Biochemist: Which surface of the target, a bacterial HPt domain-containing protein, does the binder cover?

Structural biologist: A mostly helical face, mixing hydrophobic side chains, exposed glycines and charges. Every structure and outcome here is computed, not measured.

Biochemist: The target is MITDNDMPQGKKIIIRVDSDLEDLIPGFLENRRRDITAIFEALERSDYDYIAGTGHTMKGVGGGYGFDAITDIGGSIEAAAQQKDPVKIKHCLDELSNYLQCIEIVFEPG

The starting design, a 93-residue minibinder, is MSKKLSKEEQRELLAEAFFKSRDGIRERVDEEGGSLSEKDFFDMADELPASYADAAKYFDAETEEEREELRRSKKKMRLFLKEALKELRKKKQ

Predicted complex (target, then binder):
Amino acid sequence: MITDNDMPQGKKIIIRVDSDLEDLIPGFLENRRRDITAIFEALERSDYDYIAGTGHTMKGVGGGYGFDAITDIGGSIEAAAQQKDPVKIKHCLDELSNYLQCIEIVFEPG
Amino acid sequence: MSKKLSKEEQRELLAEAFFKSRDGIRERVDEEGGSLSEKDFFDMADELPASYADAAKYFDAETEEEREELRRSKKKMRLFLKEALKELRKKKQ
């Protein structure tokens, strides 16, 4: 049965971001959503090198905007891909998808 | 790799990756201008600063001064990306 990722968690995750970065945030987050799709597709072809690389990028860029969870999840994806563990990779993707649906961004002066 | 670079060598790697990322993005924005999509821009922002992020992770900040040094470098990259996006949008007008 298809799992609907729109199922509410009942709460929001508040992320405070420097208002100077506001213009960068939508494009950054859209790439994270595309990462989810791309990693699922890579799993279908067992392309663990691609998955590890995408997790590495996610780990590297997440903290720069204040999304520490993206850094942590990216690191977990990278590690799981290095172990060729598709179950753990799928768990990480579900976690990322839920995080992106639950965040609420508050822009504050720096 | 078993050999660890000195802190000075780590600074050199960080600076090299920073300028390579900055110059690569600036060149694309300058050359392609209004034909560069915002999607293309954000794909570059993932790839080029990710190479910088590798150098930043390798920097291995051990002192508070080194952690602040790294934090300032990361802020400079973010401010560059903000200015580059602003320039792209201006050229698309």

Rate the binder substitution A50L as positive, negative or null for affinity.

Structural biologist: Strongly negative, by prediction. A50, in the binder's second helix, has no consistent target contact, yet leucine leaves the complex without a reliable model. Room may be limited here.

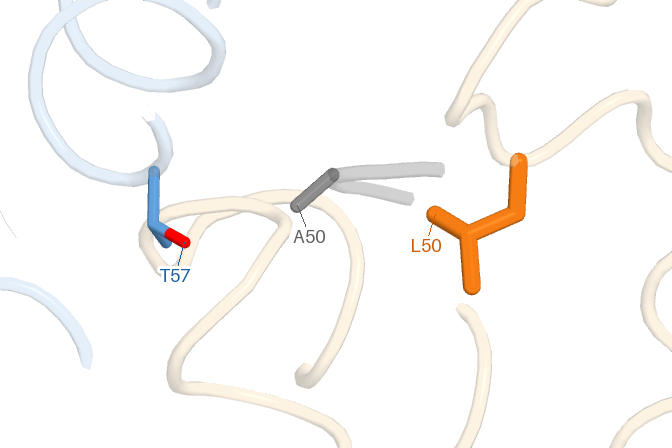
A50L overlaid on the earlier pose near target T57, with the old side chain gray, the new one orange and target residues blue. Dashes in these pictures mark polar contacts in a single prediction; only those that persist from model to model count as bonds in the text.

Biochemist: What does F42L do to binding?

Structural biologist: It is predicted to impair it badly. F42, also in the second helix, rests against target L24 and G27 and has a backbone hydrogen bond with N31. With leucine, no dependable arrangement emerges, so hydrophobicity alone seems insufficient.

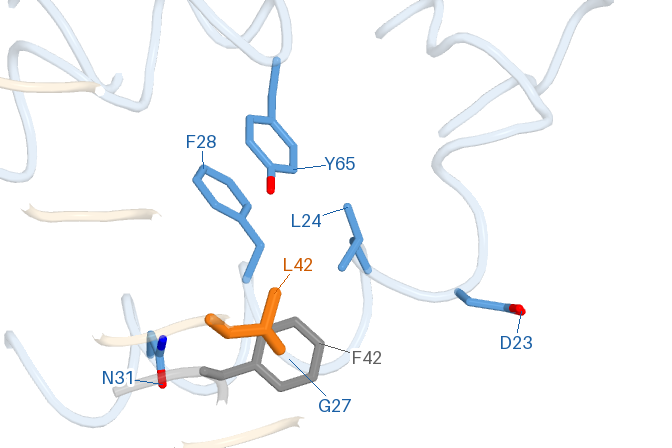
F42L beside target L24, G27 and N31.

Biochemist: Would L81G be worth keeping?

Structural biologist: No, predicted binding falls sharply. L81, in the third helix, leans on target L24. Glycine removes that side chain and may loosen the helix, and the binder's placement becomes uncertain.

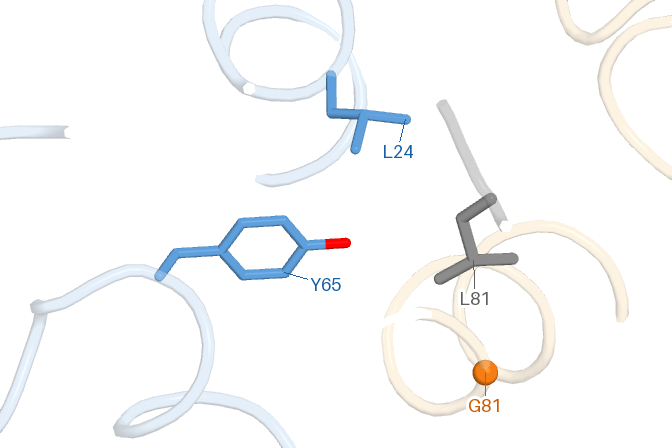
L81G overlaid on the earlier pose, with target L24 and Y65.

Biochemist: Is D54S stronger or weaker?

Structural biologist: Stronger, as modelled, so it becomes the running best. Second-helix D54 hydrogen-bonds to target H56, which serine only grazes, while binder P49 gains contact with target V61. A smaller, neutral residue may let the helix settle closer.

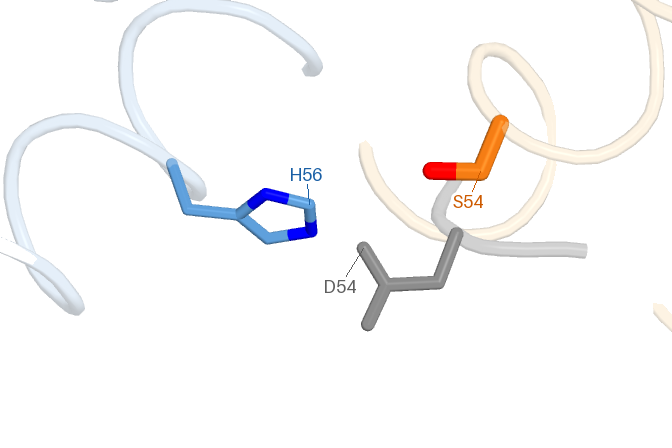
D54S next to target H56.

Biochemist: How do you rate F41H/L79I/K82R?

Structural biologist: Very negative, the predictions say. In the running best, F41 brushes target L24, while L79 and K82 of the third helix touch D20, K82 with a salt bridge. The variant cannot be placed reliably, and no single substitution can be blamed.

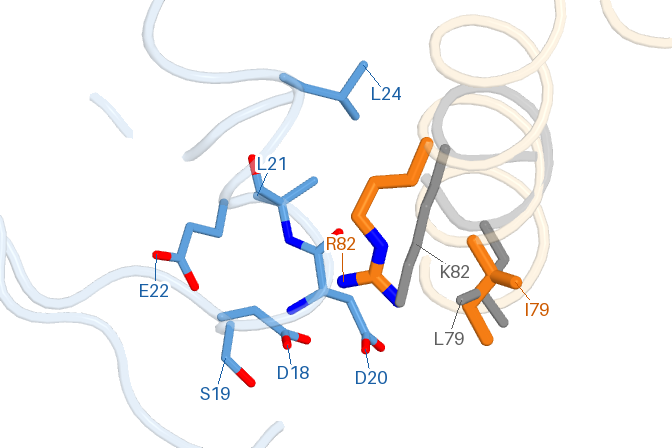
K82R and L79I overlaid on the earlier pose, around target D20 and L24.

Biochemist: Explain the effect of F42M.

Structural biologist: Computed binding is severely impaired. Flexible methionine replaces the ring against target L24 and G27, and no trustworthy model results. This design may rely on the ring to seat itself.

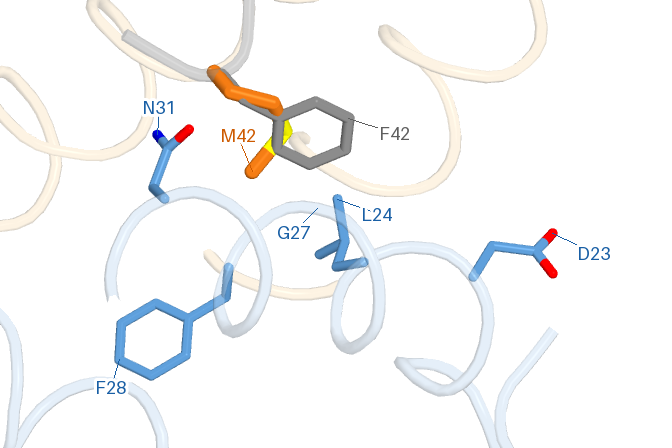
F42M near target L24, G27 and F28.

Biochemist: Would F42Y be worth adopting?

Structural biologist: No, predicted binding declines. Tyrosine still covers target L24 and G27 and hydrogen-bonds to the backbone of D23 and L24, but the bond with N31 goes. The new bonds may not repay burying a hydroxyl.

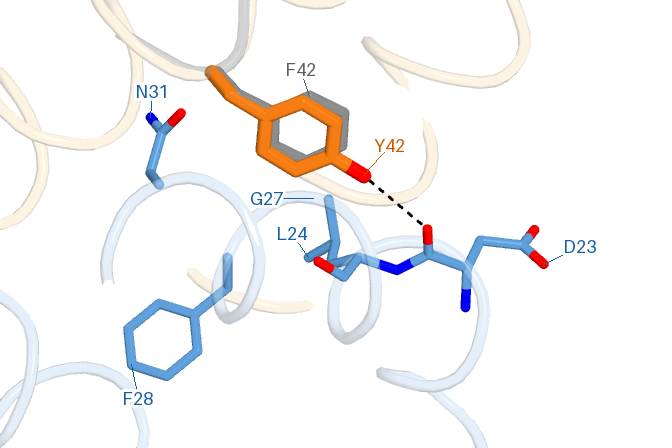
F42Y with target D23, L24, G27 and N31.

Biochemist: Stronger or weaker with K82A?

Structural biologist: Stronger in the prediction, and it is carried forward. The salt bridge to target D20 goes, and alanine touches L24 instead. Binder R78 gains target Y65, while P49 loses V61. I infer a small shift in seating that outweighs the lost charge pair.

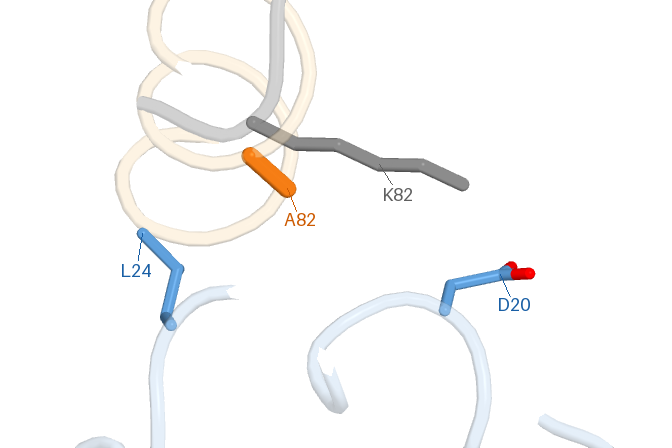
K82A with target D20 and L24.

Biochemist: What is your rating for P49A?

Structural biologist: Positive, most likely, giving a new running best. Proline has no lasting target contact here, whereas alanine meets target V61. Binder D46 also gains V61, A50 gains T57, and A53 gains G60. Alanine suits a helix better and probably lets this stretch lie snugly.

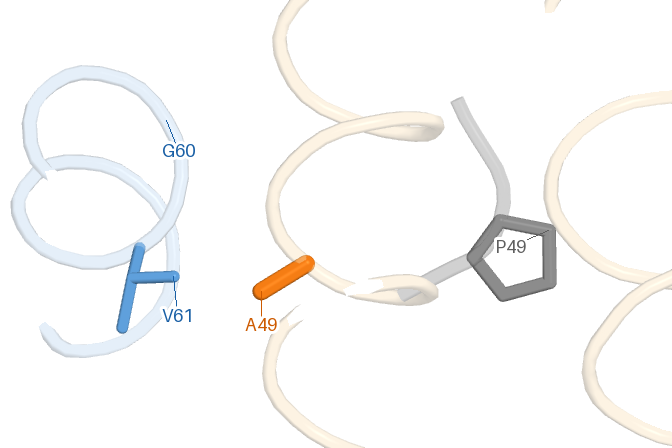
P49A by target G60 and V61, with the old binder overlaid on the new pose.

Biochemist: How does F42V affect binding?

Structural biologist: It is expected to impair it. Valine touches target G27 and N31, but loses L24 and the backbone hydrogen bond. It is probably too short to span the patch.

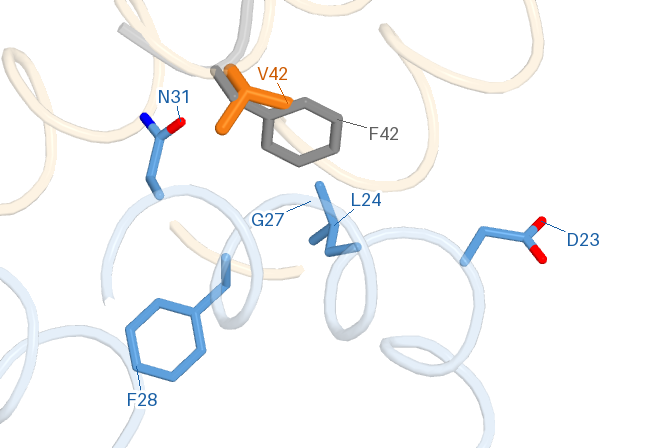
F42V facing target L24, G27 and N31.

Biochemist: Is K74E worth keeping?

Structural biologist: Not especially; predicted binding hardly changes, so lysine stays. Third-helix K74 hydrogen-bonds to the backbone of target G63, whereas glutamate only skims G64. Binder R78 picks up contact with G64 as M77 loses it, perhaps evening things out.

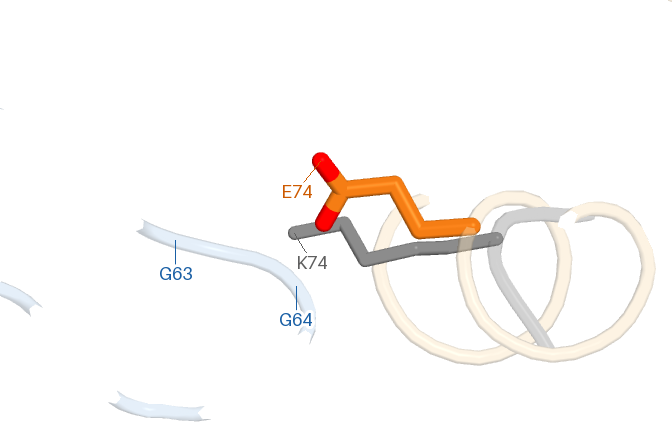
K74E near target G63 and G64.

Biochemist: Does K39Q come out stronger or weaker?

Structural biologist: Neither; the predictions are about equal, and K39 remains. This second-helix lysine lies against target R34, positive beside positive. Glutamine keeps the contact and hydrogen-bonds to N31 and R34. That looks favorable, so the contacts don't explain the tie.

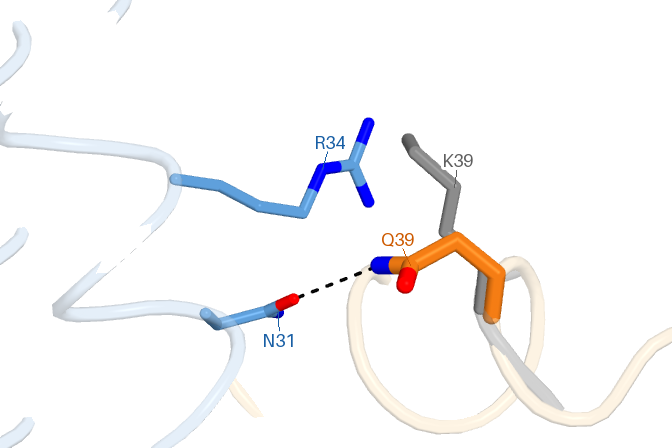
K39Q with target N31 and R34.

Biochemist: Rate M77L/L81F/A82H.

Structural biologist: Heavily negative, as computed. Leucine loses M77's contact with target G64, while F81 stays on L24. H82 keeps L24 and reaches D20, bonding to its backbone, and binder R89 gains a salt bridge with target D23. Two added rings might crowd L24, but the effects can't be separated.

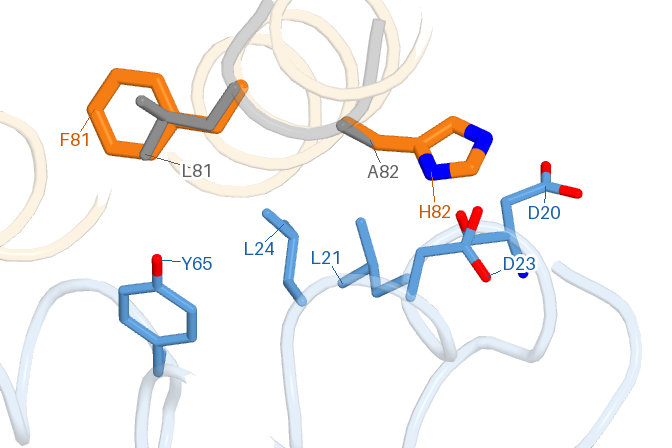
A82H and L81F around target D20 and L24.

Biochemist: What does F42M/R78H/A82K do?

Structural biologist: It is predicted to enhance binding and becomes the running best. M42 keeps target L24 and G27 and adds F28, losing the N31 bond. In the third helix, H78 retains arginine's contact with L21 and its hydrogen bond to the G64 backbone, gives up Y65, and bonds to D18. K82 trades L24 for the D20 salt bridge.

Methionine alone fared badly earlier, and removing this lysine helped, so context evidently matters. No substitution can take the credit individually.

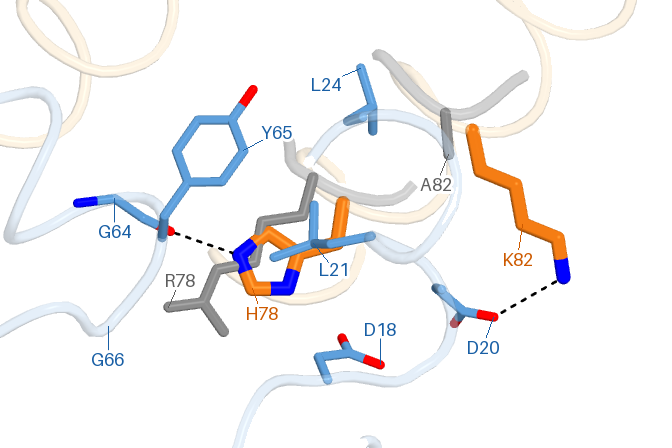
R78H and A82K with target D18, D20, L21 and G64.

Biochemist: Would you keep F41D/L85F/R89Y?

Structural biologist: No, modelled binding drops steeply. Third-helix L85 sits against target D23 and L24, while F41 just reaches L24 and R89 just reaches D23. The variant has no credible placement. Added charge or bulk beside this patch could be responsible.

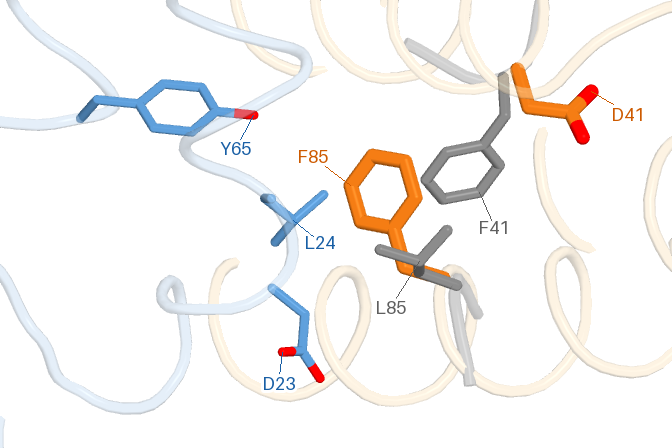
L85F and F41D overlaid on the earlier pose, near target D23 and L24.

Biochemist: And A50L on the present running best: stronger or weaker?

Structural biologist: Weaker, by prediction. A50 now touches target T57, and leucine does too, without gaining a partner. Both leucine trials suggest this spot prefers a small side chain.

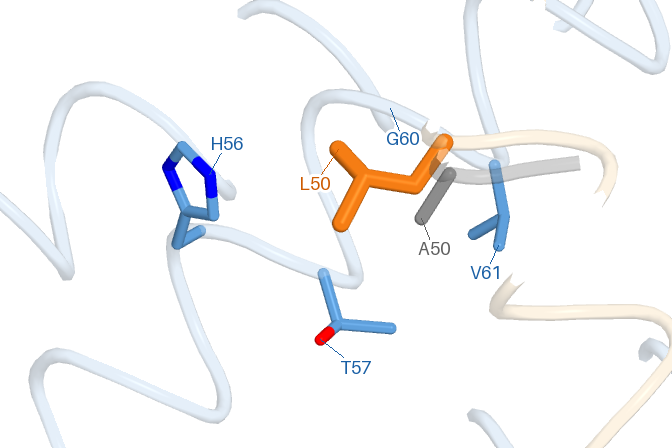
A50L among target H56, T57, G60 and V61.

Biochemist: Positive, negative or null for L79K?

Structural biologist: Null, most likely, so leucine stays. L79 rests on target D20, but lysine makes only glancing contact and no salt bridge. An opposite charge nearby doesn't guarantee a pairing.

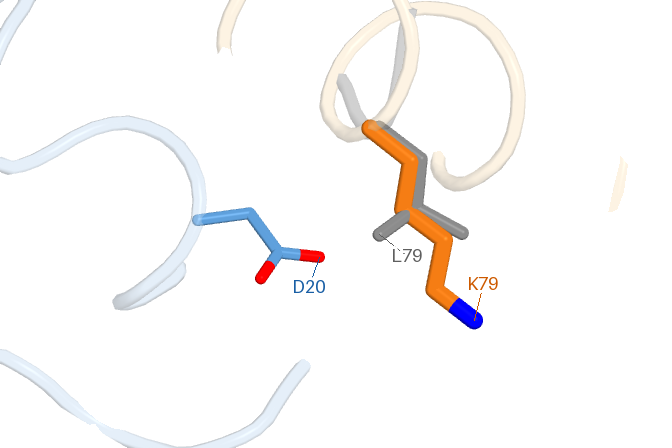
L79K beside target D20.

Biochemist: What is the effect of K82F?

Structural biologist: It greatly impairs predicted binding. Phenylalanine lies against target D20 and D23, with no salt bridge. Binder K74 also loses its bond to target G63, and M77 loses G64. The ring probably suits this acidic edge poorly and displaces the helix.

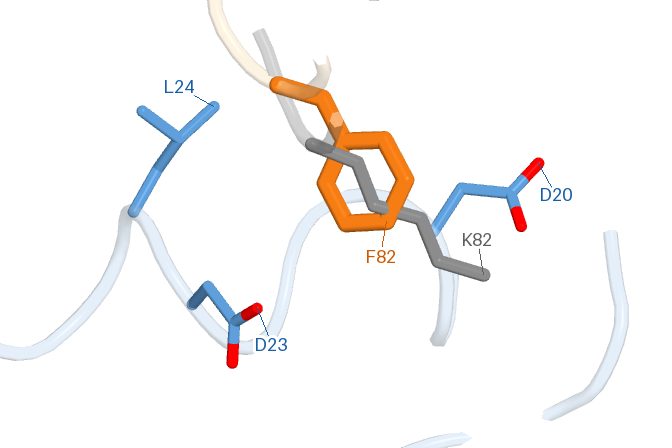
K82F with target D20, D23 and L24.

Biochemist: Which design is best overall?

Structural biologist: The one carrying F42M/P49A/D54S/R78H relative to the start, with K82 restored. It is predicted to bind far better than the starting design, and its interface is modelled with confidence.

Its sequence is MSKKLSKEEQRELLAEAFFKSRDGIRERVDEEGGSLSEKDFMDMADELAASYASAAKYFDAETEEEREELRRSKKKMHLFLKEALKELRKKKQ

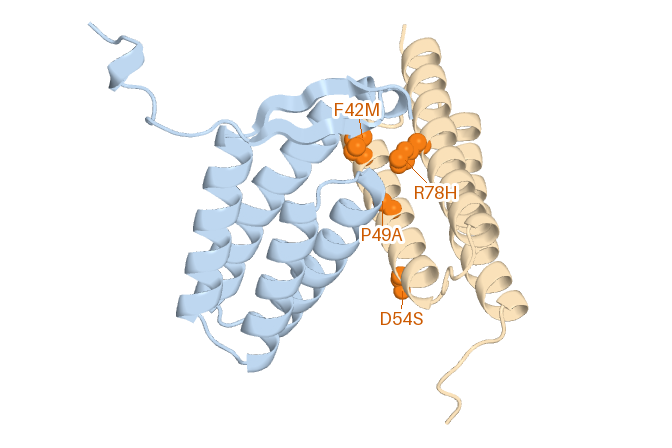
The final complex, with the target pale blue, the binder pale orange and side chains that differ from the start as orange spheres.

Biochemist: So what does this target want from a binder?

Structural biologist: The predictions favor hydrophobic cover for target L24, supplied by binder positions 42, 81 and 85. Keep the leucines at 81 and 85. Position 42 prefers phenylalanine to every single replacement tried, and methionine succeeds only in the later design, alongside H78 and K82.

They also favor small residues along target T57, G60 and V61: alanines at binder 49, 50 and 53, with serine at 54. Around these, binder D43 and D46 hydrogen-bond to target N31, D46 pairs with R32, and H78 links D18 to the G64 backbone. Binder K75 and K82 meet the target's acidic edge at D18 and D20, although alanine at 82 does better in an earlier design.

Binder positions 39, 74 and 79 tolerate the single changes tried. The predictions argue against proline at 49, leucine at 50, glycine at 81 and phenylalanine at 82, and against assuming that an extra hydrogen bond means tighter binding.